Client: The target is an acyl carrier protein from Streptosporangiaceae.

Target sequence: MLRERLAELVSKASGGDLAAADVLAADCSLPALGLNSLAYLRLIDMVETEFGCDVDLDGGYLDTLDGLAGHIAAHTGEDGDGEHSGGQRR

Starting minibinder: SRPKRMFEEAKPRLRPITELEREVERMREAEGAGPGVPPGPRAAALQRQIRPLQSELSADFAALLAEVERLRRQQ

Consultant: All structures and binding changes here are computed predictions, not experimental observations.

Client: The first candidate changes binder phenylalanine 61 to asparagine. What happens?

Consultant: Predicted binding is weaker. From helix 2, the ring lies against target Ser37, Tyr40, Leu41 and Leu57. Small, polar asparagine probably suits this largely greasy patch poorly, though its placement is too uncertain to describe.

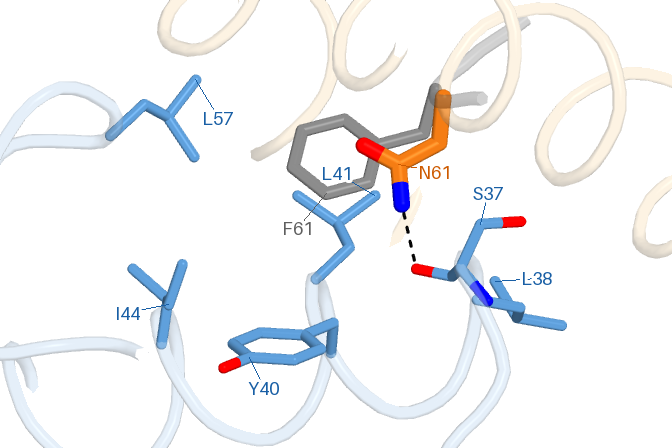
Phenylalanine 61 (gray, old) to asparagine (orange, new), with target residues including Tyr40 and Leu41 in blue. Each close-up shows one of several predicted models, with close polar atoms joined by dashes; the description keeps to bonds found in a majority of the models.

Client: What about phenylalanine 7 to arginine, on helix 1?

Consultant: Predicted binding is about the same, so the start remains the running best. Phe7 touches target Leu41, Ile44, Glu48 and Leu57. Arginine keeps Leu57, forms a salt bridge with Glu48 and hydrogen-bonds to the target's Val55 backbone, perhaps offsetting the lost packing.

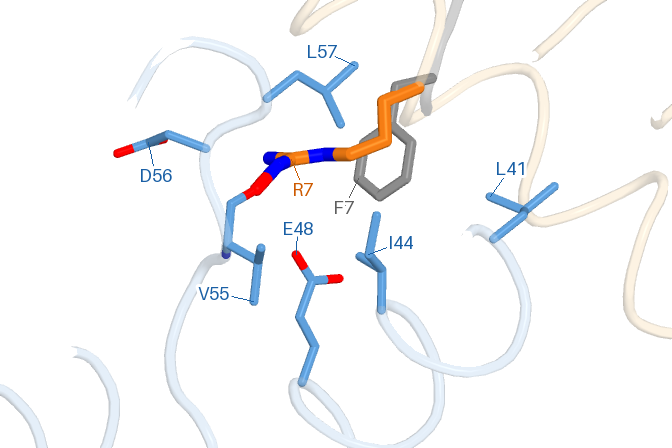
Phenylalanine 7 to arginine, near target Glu48, Val55 and Leu57.

Client: And phenylalanine 7 to leucine?

Consultant: This is expected to help, and becomes the running best. Leucine keeps only target Leu57, while binder Phe61 gains target Ile44 and binder Arg72 loses target Asp58. A compact hydrophobe may fit more comfortably. The Ile44 contact alone cannot explain the gain, since it also appears with arginine.

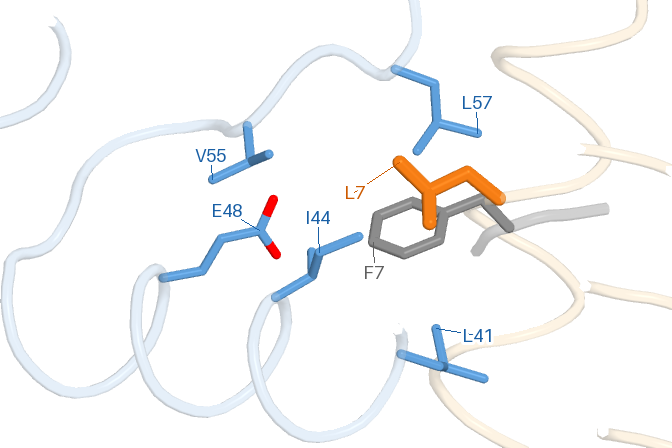
Phenylalanine 7 to leucine, near target Ile44 and Leu57.

Client: How does binder leucine 57 to methionine fare?

Consultant: The modelled interaction gets much weaker. Both side chains reach from helix 2 to target Leu38 and Leu41, so the contacts don't explain it. Branched leucine may fit better than flexible methionine.

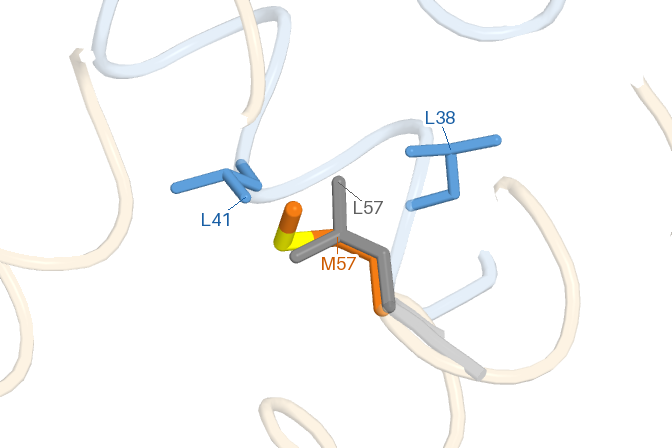
Binder leucine 57 to methionine, beside target Leu38 and Leu41.

Client: Proline 16 to glycine, in helix 1?

Consultant: It is predicted to strengthen binding, and carries forward. Neither residue steadily touches the target, but neighboring Arg15 gains a salt bridge to target Asp45. Removing the rigid proline may let the helix adjust.

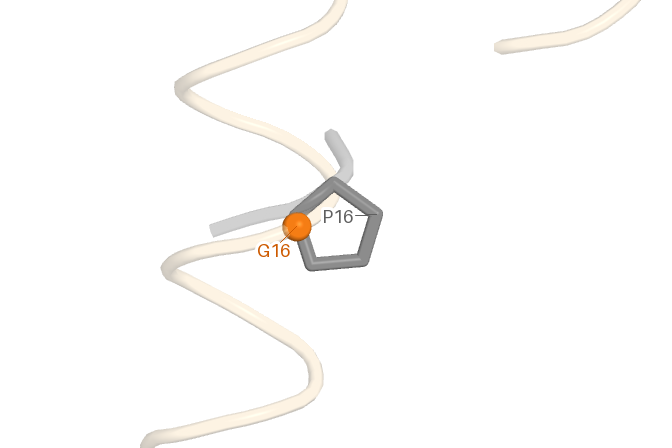
Proline 16 to glycine, with no target residue close enough to show.

Client: What does leucine 65 to methionine do?

Consultant: The modelled interaction is essentially unchanged, so leucine stays. This helix 2 position trades target Ser37 for Tyr40, apparently an even exchange.

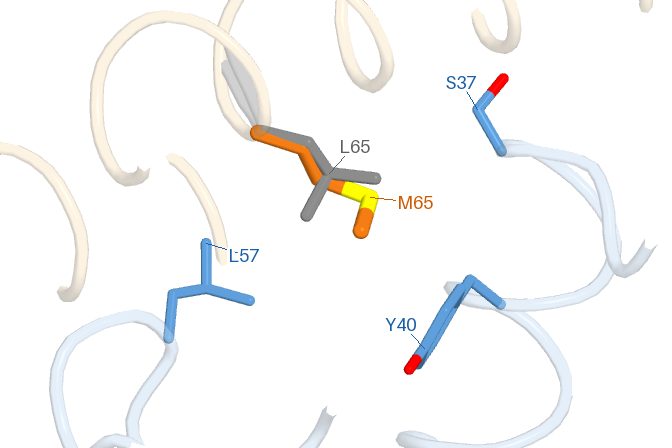
Leucine 65 to methionine, near target Ser37 and Tyr40.

Client: And alanine 62 to asparagine, on the same helix?

Consultant: That is expected to hurt. Alanine only grazes target Ser37. Asparagine hydrogen-bonds to it, but binder Phe61 loses target Ile44, suggesting that the added bulk disturbs nearby packing.

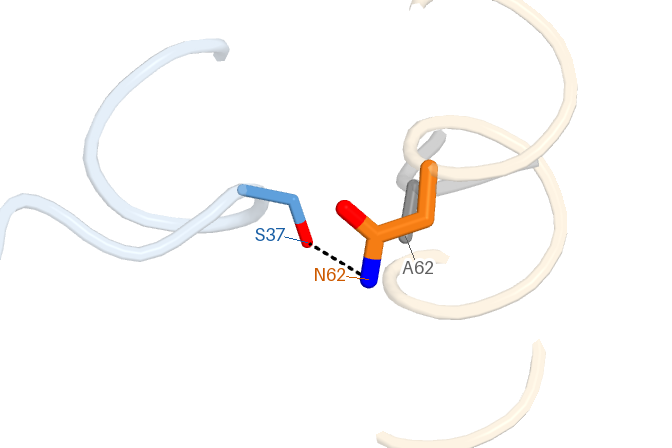
Alanine 62 to asparagine, beside target Ser37.

Client: How about phenylalanine 61 to tryptophan?

Consultant: Predicted binding is far weaker. Tryptophan keeps target Ser37, Leu41, Ile44 and Leu57 and adds a hydrogen bond to the Ser37 backbone, but loses Tyr40. Taken with asparagine, this suggests the site needs a hydrophobic group of about phenylalanine's size.

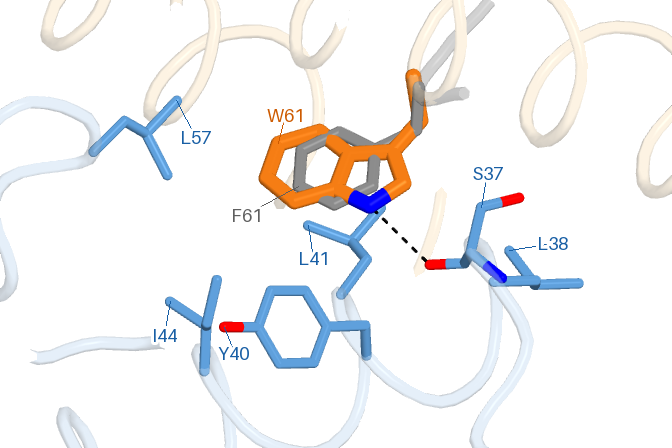
Phenylalanine 61 to tryptophan, among target Ser37, Tyr40, Leu41 and Ile44.

Client: Leucine 14 to tyrosine, on helix 1?

Consultant: The edit is predicted to impair binding. Either residue rests against target Leu41, Arg42 and Asp45. Binder Lys4 gains a salt bridge to target Asp56, but binder Glu21 loses its bridge to Arg42, so the larger ring may shift the helix.

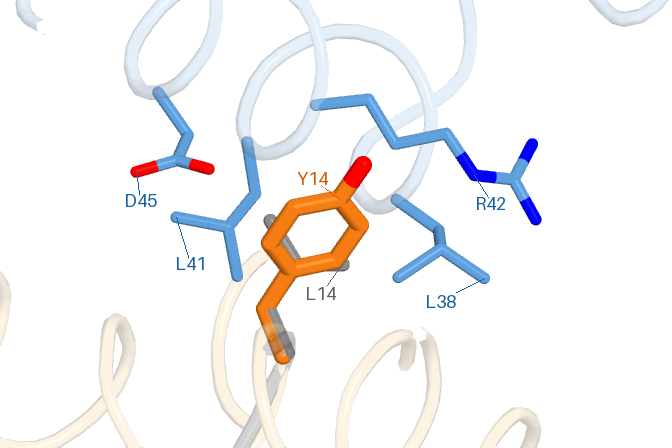
Leucine 14 to tyrosine, beside target Leu41, Arg42 and Asp45.

Client: What about the candidate with leucine 7 to tyrosine?

Consultant: The modelled interaction gets weaker. In the running best, Leu7 touches target Ile44 and Leu57. Tyrosine adds target Leu41 and a hydrogen bond to Glu48, yet binder Lys4 loses a salt bridge with target Asp54. Accommodating the ring may cost more than its contacts return.

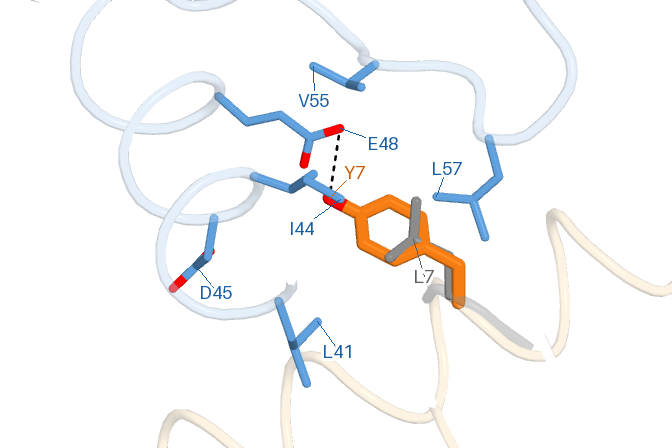
Leucine 7 to tyrosine, near target Leu41, Ile44 and Glu48.

Client: And leucine 14 to arginine?

Consultant: It is predicted to weaken binding greatly. Arginine retains target Leu41, Arg42 and Asp45 and forms a salt bridge with the aspartate, while binder Phe61 loses target Ile44. A positive charge may sit badly beside Leu41 and Arg42. As with tyrosine, a larger, more polar residue seems a poor substitute.

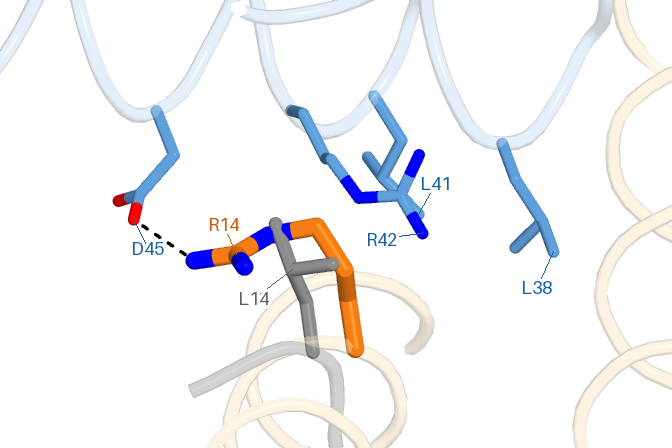
Leucine 14 to arginine, beside target Leu41, Arg42 and Asp45.

Client: What about leucine 7 to phenylalanine, the starting residue?

Consultant: Going back is expected to hurt. The ring adds target Leu41 to Ile44 and Leu57, and binder Glu8 is no longer close to the like-charged target Glu48. However, binder Lys4 again loses target Asp54, so both aromatic rings may displace this end of the helix.

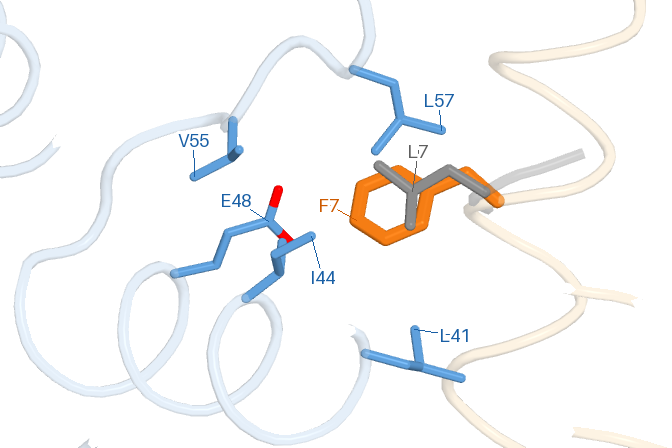
Leucine 7 to phenylalanine, near target Leu41, Ile44 and Leu57.

Client: Threonine 18 to glutamate, on helix 1?

Consultant: Predicted binding is stronger, and this candidate becomes the running best. Threonine has no lasting target contact, whereas glutamate joins binder Glu21 in pairing with target Arg42. That attraction apparently outweighs repulsion from the target's nearby Asp45.

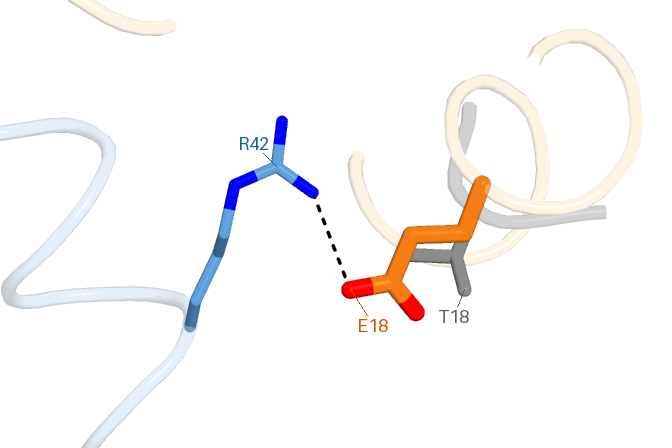
Threonine 18 to glutamate, beside target Arg42.

Client: How does alanine 62 to isoleucine fare?

Consultant: It is expected to hurt badly. Isoleucine presses on target Ser37, which alanine just brushes, and binder Phe61 loses target Ile44. Polar and greasy replacements now share that loss, which points to limited room.

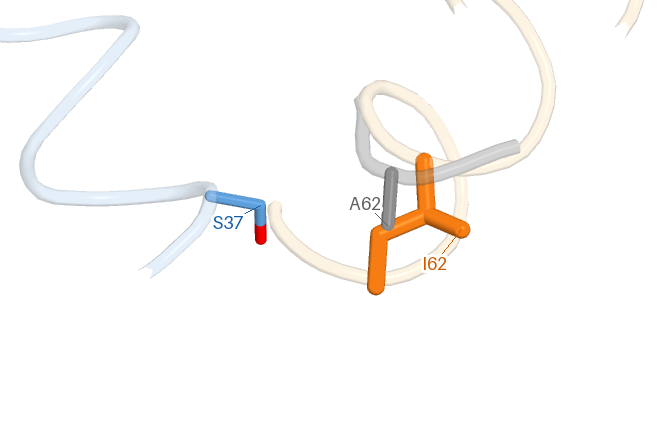
Alanine 62 to isoleucine, beside target Ser37.

Client: And serine 58 to glycine, on helix 2?

Consultant: Predicted binding holds about level, and serine stays. Glycine loses the side-chain hydrogen bond to target Ser37 but keeps the backbone one, so the hydroxyl seems to add little.

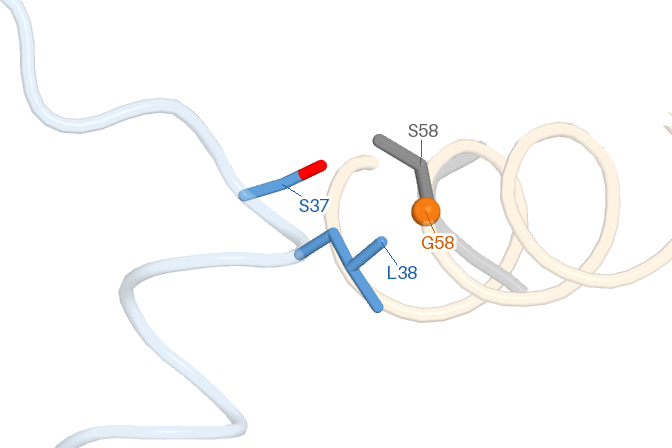
Serine 58 to glycine, near target Ser37 and Leu38.

Client: What does alanine 10 to glycine do?

Consultant: That is predicted to weaken binding. Alanine's methyl group sits against target Leu41, which glycine hardly reaches. Glycine may also loosen this part of helix 1.

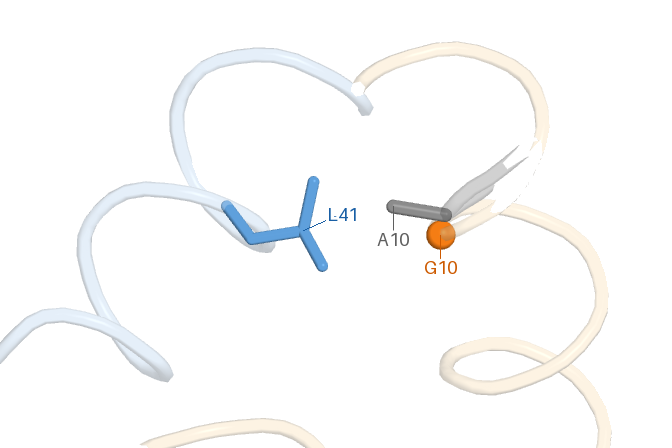
Alanine 10 to glycine, beside target Leu41.

Client: And its neighbor, lysine 11 to serine?

Consultant: The modelled interaction gets far weaker. Lysine forms a salt bridge with target Glu48, while short, neutral serine merely skims target Asp45. Binder Glu8 is no longer near Glu48, but any relief from repulsion seems too small to replace the bridge.

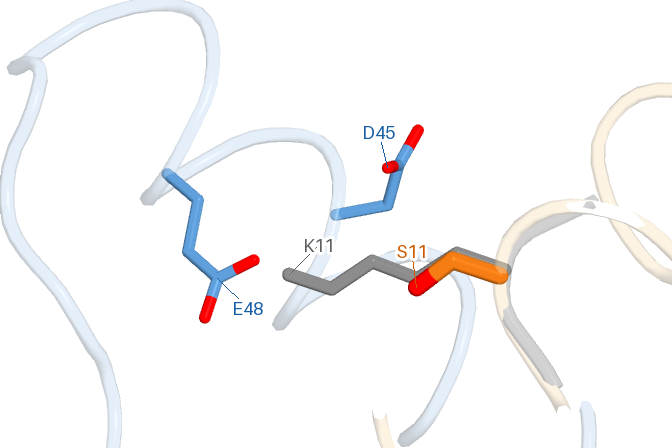
Lysine 11 to serine, near target Asp45 and Glu48.

Client: Which candidate is best overall?

Consultant: The one combining phenylalanine 7 to leucine, proline 16 to glycine and threonine 18 to glutamate. Its predicted binding is far stronger than the start's, and its interface is modelled with confidence.

Final sequence: SRPKRMLEEAKPRLRGIEELEREVERMREAEGAGPGVPPGPRAAALQRQIRPLQSELSADFAALLAEVERLRRQQ

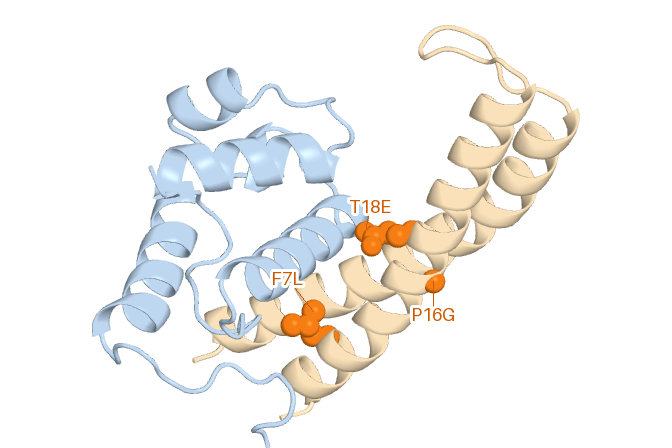
The final complex, with the target pale blue, the binder pale orange and the changed side chains as orange spheres.

Client: So what does this target want from a binder?

Consultant: The predictions favor closely fitted hydrophobic side chains over target Leu38, Tyr40, Leu41, Ile44 and Leu57. On the binder, that means phenylalanine at 61, leucines at 7, 14 and 57, and alanine at 10. Around them, they favor complementary charges: binder Lys11 for target Glu48, Arg15 for target Asp45, and Glu18 and Glu21 for target Arg42. Glycine is preferred to proline at binder position 16, while 58 tolerates glycine and 65 methionine.

They argue against enlarging binder Ala62, aromatic rings at 7, larger polar residues at 14, methionine at 57, asparagine or tryptophan at 61, and trimming Ala10 or Lys11. An extra hydrogen bond or salt bridge is not expected to help if it disturbs the hydrophobic fit.